Mutations in a nanobody designed against an antibiotic biosynthesis monooxygenase

The starting design was a 118-residue nanobody set against helices and strands of an antibiotic biosynthesis monooxygenase from Rhodospirillales, possibly one domain of the full protein.

Target: MTGKSMAQGVWQLVRVEVRPDLVEAFLEVQGANAAGSRQEPGCERFQVARARGEEQPGGPAIFYFWEEFRDEAAIDAHRQAPHFQAWKRWLETQPDGAVTRKGIRLEPTGI

Starting nanobody: EVQLVESGGGLVQPGGSLRLSCAASGYPVSRLDVGWYRQAPGKGREFVAAIYKNSITDYADSVKGRFTISRDNSKNTVYLQMNSLRAEDTAVYYCAAEPDDYIFVSYWGQGTQVTVSS

Structure prediction before any mutation:
Amino acid sequence: MTGKSMAQGVWQLVRVEVRPDLVEAFLEVQGANAAGSRQEPGCERFQVARARGEEQPGGPAIFYFWEEFRDEAAIDAHRQAPHFQAWKRWLETQPDGAVTRKGIRLEPTGI
Amino acid sequence: EVQLVESGGGLVQPGGSLRLSCAASGYPVSRLDVGWYRQAPGKGREFVAAIYKNSITDYADSVKGRFTISRDNSKNTVYLQMNSLRAEDTAVYYCAAEPDDYIFVSYWGQGTQVTVSS
Repeated sequence: MTGKSMAQGVWQLVRVEVRPDLVEAFLEVQGANAAGSRQEPGCERFQVARARGEEQPGGPAIFYFWEEFRDEAAIDAHRQAPHFQAWKRWLETQPDGAVTRKGIRLEPTGI
Repeated sequence: EVQLVESGGGLVQPGGSLRLSCAASGYPVSRLDVGWYRQAPGKGREFVAAIYKNSITDYADSVKGRFTISRDNSKNTVYLQMNSLRAEDTAVYYCAAEPDDYIFVSYWGQGTQVTVSS
């Protein structure tokens, strides 16, 4: 009998829309956030990707973050990390609507 | 839906003190990450201080040692104690909260004015 399901974990899918003139700055701050996140003991995966085919001409750039954390405590530690705080401060100090974020928290199904 | 109301702003002399309040409703403040931000006329919005749901705090370098963020769960309120105020602290102060739900939406108050002038 294999052990009880190890579908424990807290996964997150985040969609970010970035005004085109801010993309270079966004990639710099999010690059540092992603790199730092991957070194956190409780972060099992952190990937940032740009949408393929979803962006409209003259519209925002669209990015997706795929994030896997061991548990809620790992997310709490991540949210307090200097690399995450730099990203959050950058995001929350941009002009209203210039960078928007929407996400969902997920639990693994074990499949 | 989280609603936030700031209060406690006003006019104060340099070196003075004020305590700002951020009263939350619609969600327990113990499950919010709450931050204070400020915006002076003609300037961008900047981070001031934060308190996380596990009670860890963080501060901008410009306010460390002068400002203290705290939380009172019984009143569902976060406070910003501002001491040794300077003219450059003049701004509209906003609180912002992010609940521990799965939506990742930040909620903002309407702001309270702090004016430090001799």

All structures and binding outcomes were computed predictions rather than measurements. Numbering is sequential along each chain and follows no antibody scheme.

The nanobody's CDR1 and CDR2 loops faced a polar, helical surface containing target Asp76, Arg79, Gln80, Gln85 and Arg89. Framework residues Tyr37, Arg45 and Trp108 gathered around target Glu92, while CDR3 reached from the helices onto the strands. Each mutant was made from, and compared with, the best nanobody so far, called the reference.

1. Asparagine 54 in CDR2 was changed to aspartate, and glutamate 98 in CDR3 to isoleucine. Asn54 had hydrogen-bonded to target Gln80, and Glu98 had formed salt bridges with target Arg79, Lys88 and Arg101. Benchmarked against the reference, the mutant ranked lower for predicted binding. No reliable pose emerged. Leaving that basic cluster without its acidic partner was a plausible cause, although the mutations were not separated.

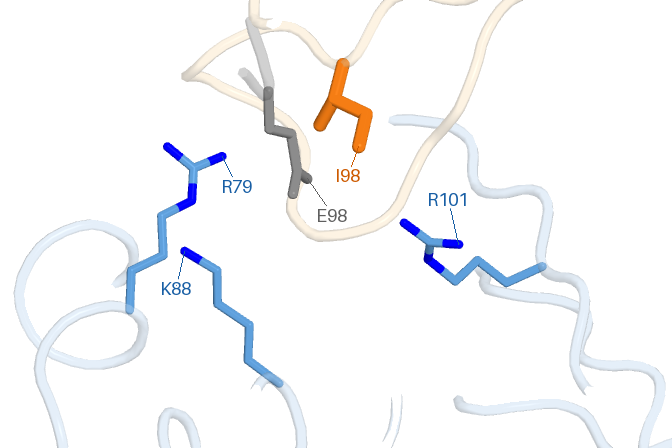
Glutamate 98 to isoleucine near target Arg79, Lys88 and Arg101, with the old side chain gray, the new one orange and target residues blue. Throughout, dashed lines are the polar contacts of just the one model drawn; some don't hold up in repeat predictions, and the text doesn't count them.

2. In CDR3, phenylalanine 104 was changed to tyrosine and serine 106 to histidine. Phe104 had rested against target Gln12, Val14, Gly103 and Ile104, while Ser106 had grazed target Glu92 and Arg101. Together, the mutations reduced predicted binding. The complex could not be modelled with confidence. Either a hydroxyl on a largely nonpolar patch or added bulk at position 106 might have been responsible.

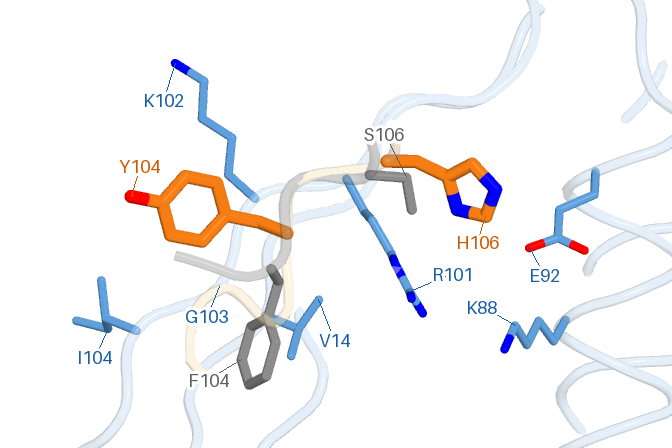
Phenylalanine 104 to tyrosine and serine 106 to histidine, with target Val14, Glu92, Arg101 and Ile104.

3. Aspartate 58 in CDR2 was changed to tryptophan, and tyrosine 102 in CDR3 to leucine. Asp58 had formed a salt bridge with target Arg89, and Tyr102 had lain against target Arg105, sharing a backbone hydrogen bond. Judged against the reference, the pair conferred diminished predicted binding. The mutant's placement was uncertain. Tryptophan cannot supply a salt bridge, which may have contributed.

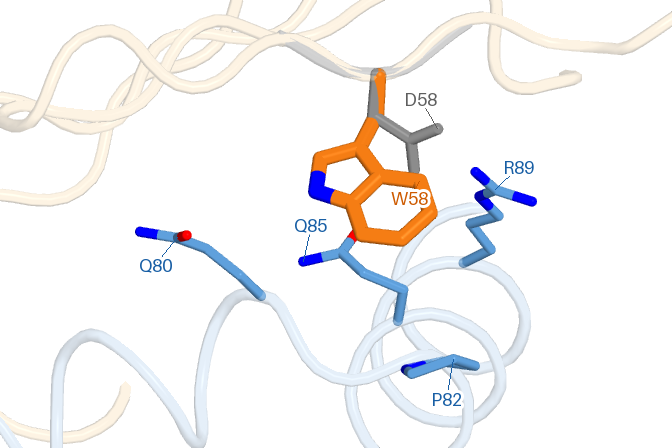
Aspartate 58 to tryptophan near target Gln85 and Arg89, with the mutant laid onto the earlier pose.

4. Tyrosine 102, the CDR3 neighbour of target Arg105, was changed to methionine alone. Predicted engagement of the target persisted essentially unchanged, and the reference was kept. Met102 only brushed target Arg79, but nanobody Ile103 now packed against target Gly103, Ile104 and Arg105. The adjacent residue apparently compensated for the lost contacts.

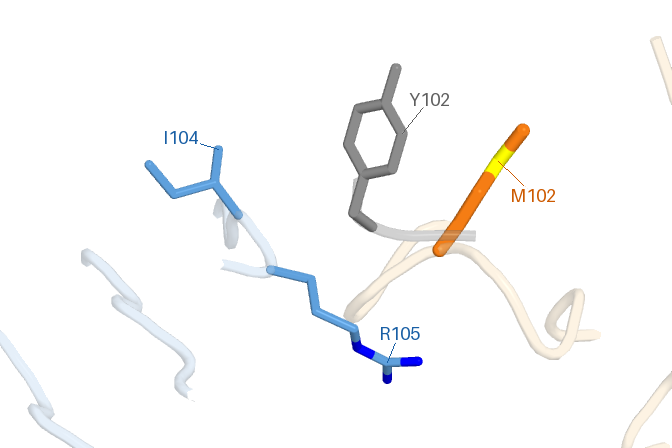
Tyrosine 102 to methionine beside target Ile104 and Arg105.

5. Tyrosine 52 in CDR2 was changed to serine, and proline 99 in CDR3 to leucine. Tyr52 had packed against target Gln80 and Gln85 and hydrogen-bonded to the latter, while Pro99 had scarcely reached target Arg79. The mutant ranked about equally with the reference for predicted binding and was not adopted. Neither new residue held a consistent contact, suggesting that the tyrosine's interactions were dispensable in this setting.

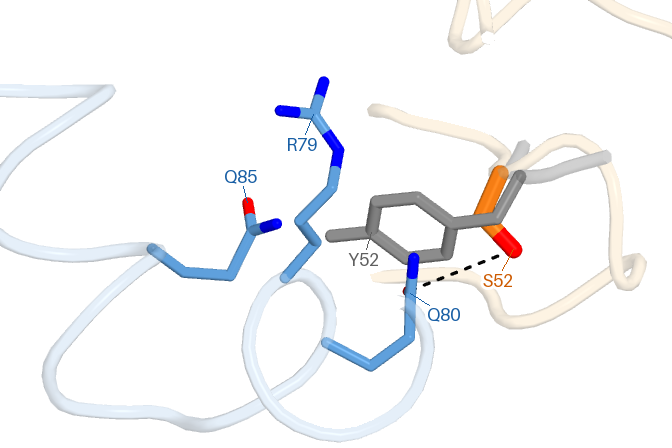
Tyrosine 52 to serine near target Arg79, Gln80 and Gln85.

6. Tyrosine 52, against target Gln80 and Gln85, was changed to methionine, and aspartate 101 in CDR3 to tryptophan. Asp101 had made only glancing contact with target Arg105. In this nanobody, the combination reduced predicted binding. No dependable pose was obtained. Since the preceding mutant had tolerated losing Tyr52, suspicion fell on the bulky tryptophan, though it was not tested alone.

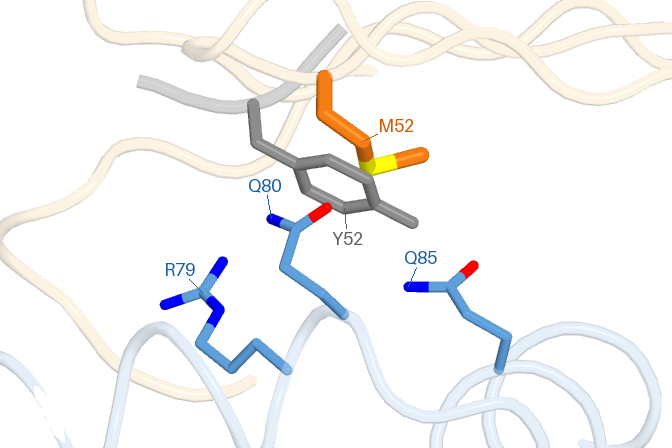
Tyrosine 52 to methionine near target Arg79, Gln80 and Gln85.

7. Tyrosine 52 and tyrosine 102 were each changed to phenylalanine. The first had contacted target Gln80 and Gln85, and the second target Arg105. The pair conferred greatly improved predicted binding, and the mutant became the reference. Both rings kept their packing partners without the earlier hydrogen bonds, and nanobody Ile103 gained contact with target Lys102. Removing the hydroxyls may have eased burial of the rings, but neither mutation could be credited individually.

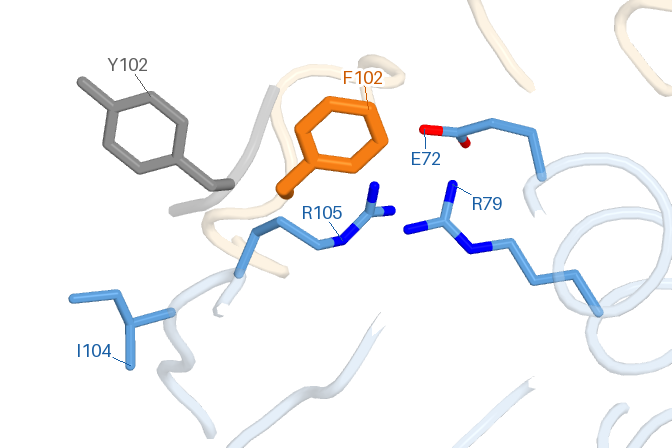
Tyrosine 102 to phenylalanine with target Glu72, Arg79, Ile104 and Arg105.

8. Phenylalanine 52, on the target's Gln80 and Gln85, was changed to asparagine, and phenylalanine 102, on its Arg105, to leucine. Predicted engagement of the target waned. Asn52 packed against and hydrogen-bonded to Gln80, but Leu102 found no lasting partner. Nanobody Asn54 lost its hydrogen bond to Gln80, and Ile103 its backbone bond to target Gly103. The smaller side chains may have supported the loops less well than the phenylalanines.

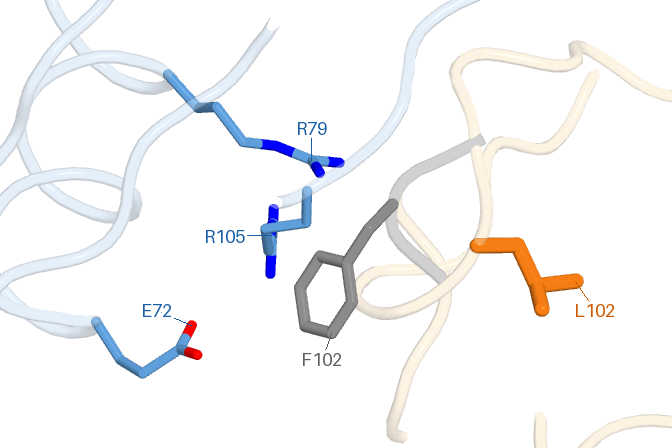
Phenylalanine 102 to leucine with target Glu72, Arg79 and Arg105.

9. Serine 106, which in the current reference hydrogen-bonded to target Glu92, was changed to tyrosine. This mutant ranked lower for predicted binding. Tyr106 packed against target Lys88 and Glu92 without that hydrogen bond. Nanobody Phe102 left target Arg105, and Ile103 moved from target Lys102 to Gln12 and Gly103. The large ring seemed to displace CDR3 while sacrificing a useful polar contact.

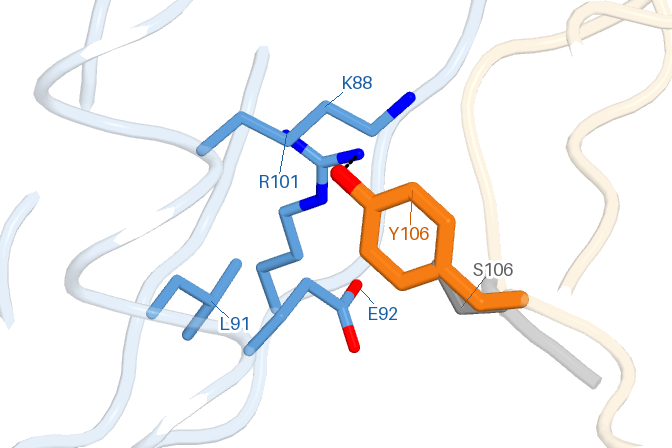
Serine 106 to tyrosine among target Lys88, Leu91, Glu92 and Arg101.

10. In CDR3, isoleucine 103 was changed to proline and serine 106 to leucine. Ile103 had touched target Lys102 and shared a backbone hydrogen bond with target Gly103, while Ser106 had bonded to target Glu92. The mutations sharply reduced predicted binding. Pro103 hardly reached Gly103, and Leu106 offered Glu92 only packing. Nanobody Arg45 lost its bond to the Glu92 backbone, Phe102 shifted off target Arg105, and Phe104 left target Val14. Either mutation might have unsettled the loop.

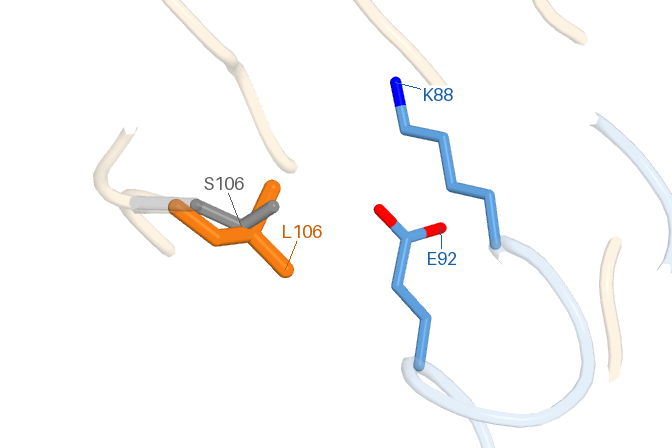
Serine 106 to leucine beside target Lys88 and Glu92.

11. Isoleucine 56 in CDR2 was changed to asparagine, and serine 106 to threonine. Ile56 had only skimmed target Gln80 in this reference, and Ser106 had hydrogen-bonded to target Glu92. Judged against the reference, the pair conferred improved predicted binding and was carried forward. Asn56 hydrogen-bonded to Gln80, and Thr106 kept the bond to Glu92 while also packing against it. Both suited their polar partners, so either could have supplied the gain.

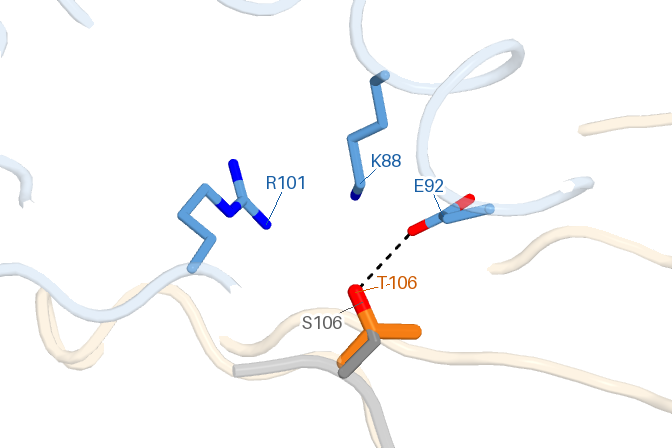
Serine 106 to threonine with target Lys88, Glu92 and Arg101.

12. Aspartate 33 in CDR1 was changed to serine, and glutamate 98 to aspartate. Both had formed salt bridges with target Arg79, and Glu98 also with target Lys88 and Arg101. Predicted engagement of the target waned markedly. No credible pose was found. Removing one carboxylate and shortening the other's reach probably left the basic cluster poorly matched.

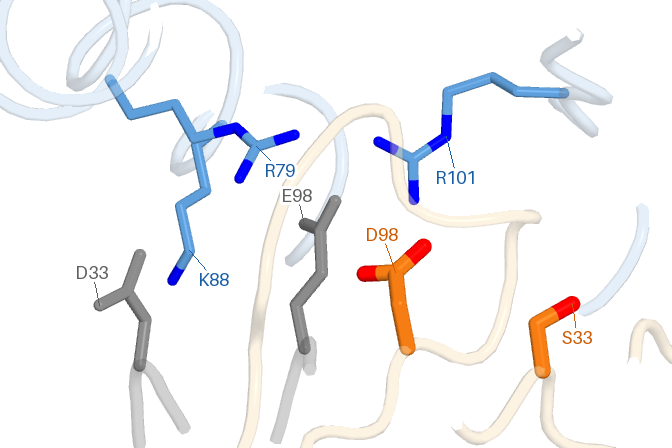
Glutamate 98 to aspartate and aspartate 33 to serine, with target Arg79, Lys88 and Arg101.

13. Aspartate 33 was again changed to serine, now with aspartate 58 to glutamate. The original residues had paired with target Arg79 and Arg89, respectively. Benchmarked against the reference, the mutant ranked far lower for predicted binding. Ser33 made no persistent contact, whereas Glu58 kept the Arg89 salt bridge without the accompanying packing. The missing charge at position 33 was a likely contributor.

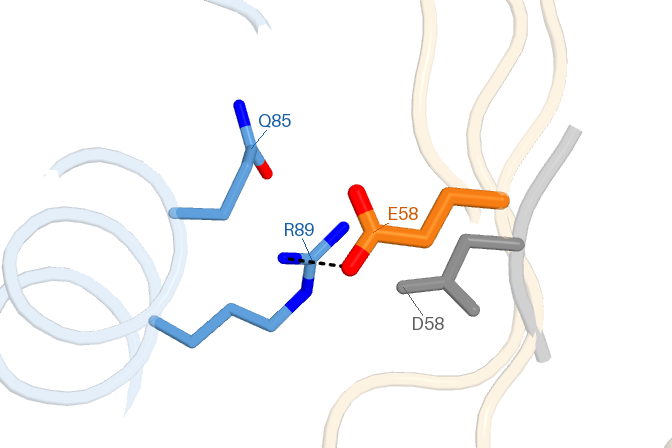
Aspartate 58 to glutamate near target Gln85 and Arg89.

14. Isoleucine 103, whose backbone hydrogen-bonded to target Gly103, was changed to proline alone. In this nanobody, the mutation boosted predicted binding, and the mutant became the reference. Pro103 packed against target Arg79 and Arg105, nanobody Phe104 gained target Ile104, and Thr106 added a hydrogen bond to target Arg101. Nanobody Phe102 left Arg105, Tyr37 lost its hydrogen bond to target Glu92, and Asp58 its packing on target Arg89. Proline may have stiffened CDR3 in a favorable shape. The fall in mutant 10 therefore probably reflected Leu106 or the different background.

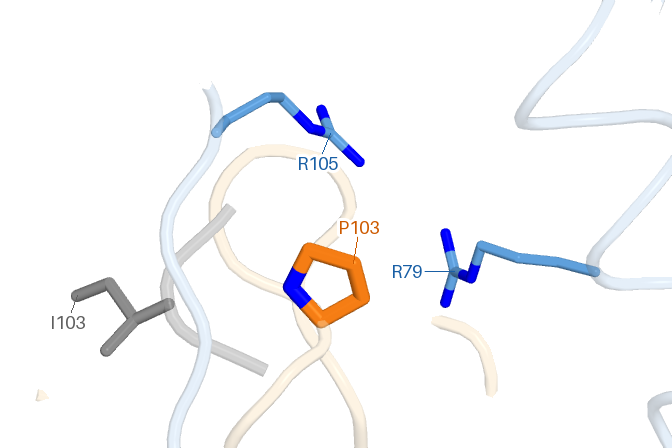
Isoleucine 103 to proline beside target Arg79 and Arg105, with the old nanobody laid onto the new pose.

15. Aspartate 58, the salt-bridge partner of target Arg89, was changed to glutamate alone. The mutation conferred diminished predicted binding. The salt bridge remained, so the contacts did not explain the decline. The drop was smaller than in mutant 13, consistent with an additional cost there from losing Asp33, although the references differed.

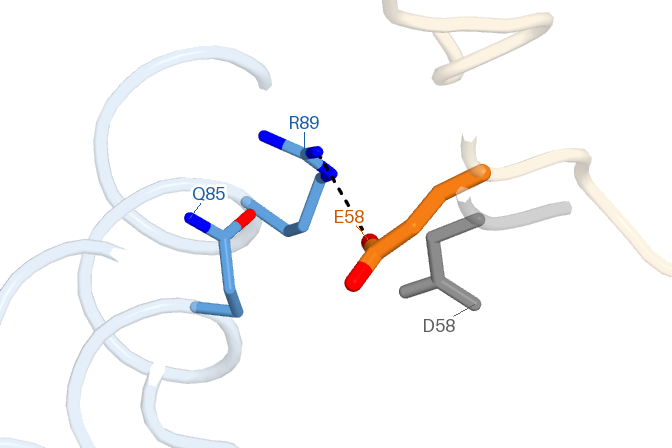
Aspartate 58 to glutamate with target Gln85 and Arg89.

16. Phenylalanine 52 was changed to leucine and phenylalanine 104 to glutamate. Phe52 had lain against target Gln80 and Gln85, while Phe104 had covered target Gln12, Val14, Gly103 and Ile104, with a backbone hydrogen bond to target Arg101. Predicted engagement of the target waned. Leu52 kept both partners, but Glu104 traded the nonpolar patch for a hydrogen bond to Gln12 and salt bridges with target Arg79 and Arg101. Nanobody Asp33 lost Arg79, Asn56 lost its bond to Gln80, and Asp100 approached the like-charged target Asp76. The new acid may have competed with an existing one while leaving Val14 uncovered.

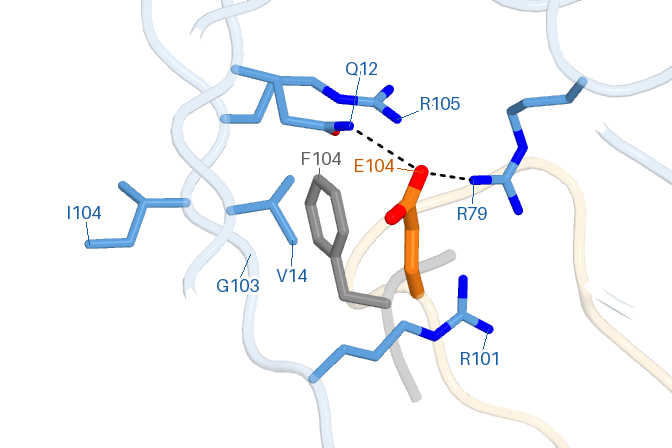
Phenylalanine 104 to glutamate with target Gln12, Val14, Arg79, Arg101 and Ile104.

17. Asparagine 56, hydrogen-bonded to target Gln80, was changed to histidine. The mutant ranked below the reference for predicted binding. His56 made only marginal contact with Gln80, and nanobody Glu98 stopped packing against target Lys88. The ring presumably could not reproduce the smaller amide's hydrogen-bond geometry.

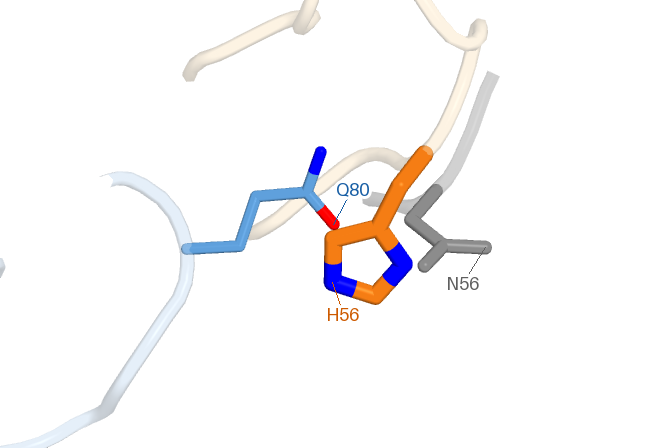
Asparagine 56 to histidine beside target Gln80.

18. In CDR2, asparagine 54 was changed to isoleucine and aspartate 58 to arginine. Asn54 had hydrogen-bonded to target Gln80, and Asp58 had paired with target Arg89. Together, the mutations greatly reduced predicted binding. The model settled on no trustworthy pose. Isoleucine lacks a hydrogen-bonding side chain, and arginine would be expected to repel Arg89, so both were plausible causes.

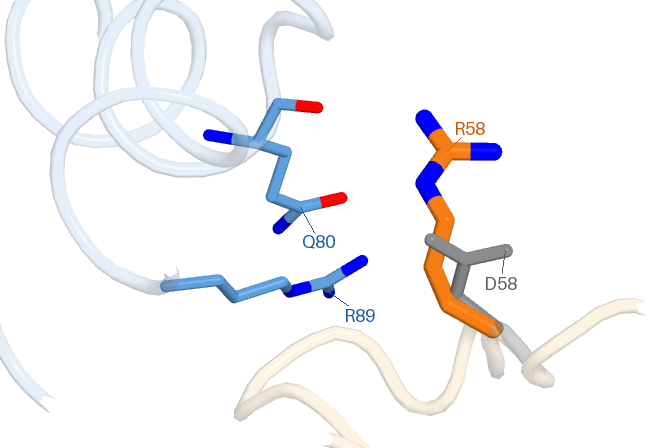
Aspartate 58 to arginine near target Gln80 and Arg89, with the mutant laid onto the earlier pose.

Mutant 14 was the best design overall, with a confidently modelled interface and far better predicted binding than the start. It carried tyrosine 52 to phenylalanine, isoleucine 56 to asparagine, tyrosine 102 to phenylalanine, isoleucine 103 to proline and serine 106 to threonine.

Final nanobody: EVQLVESGGGLVQPGGSLRLSCAASGYPVSRLDVGWYRQAPGKGREFVAAIFKNSNTDYADSVKGRFTISRDNSKNTVYLQMNSLRAEDTAVYYCAAEPDDFPFVTYWGQGTQVTVSS

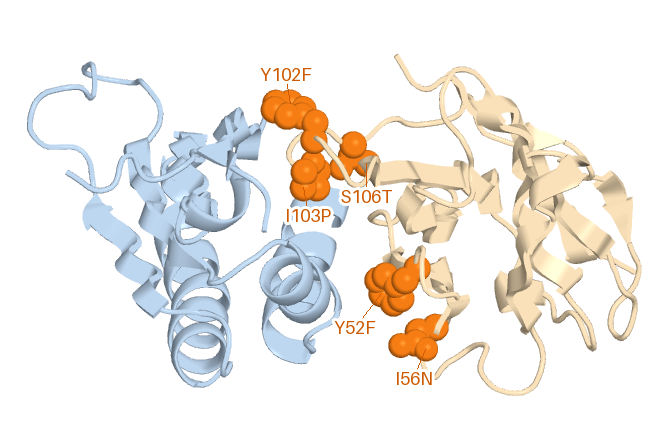
The whole final complex, with the target pale blue, the nanobody pale orange and side chains differing from the start as orange spheres.

Against this target, the predictions favored acids of the right length opposite its basic residues: nanobody Asp33 at Arg79, Glu98 among Arg79, Lys88 and Arg101, and Asp58 at Arg89. The target's Gln80 suited small amides at nanobody positions 54 and 56, and its Glu92 a small hydroxyl-bearing residue, such as threonine, at 106. In CDR3, the predictions favored Phe104 on the target's Val14 patch and Pro103 against its Arg79 and Arg105. Phenylalanines at nanobody positions 52 and 102 were favored as a pair, although Phe102 ended without a steady target contact. Nanobody Lys53 and Arg45, paired with target Asp76 and Asp96, and the framework aromatics at 37, 47 and 108 also contributed contacts but were never varied.

The predictions argued against lengthening Asp58, placing histidine at 56 or adding bulk at 106. With less certainty, because the mutations came in pairs, they also disfavored removing or reversing the interface's negative charges, shortening Glu98, and replacing Asn54 or Phe104.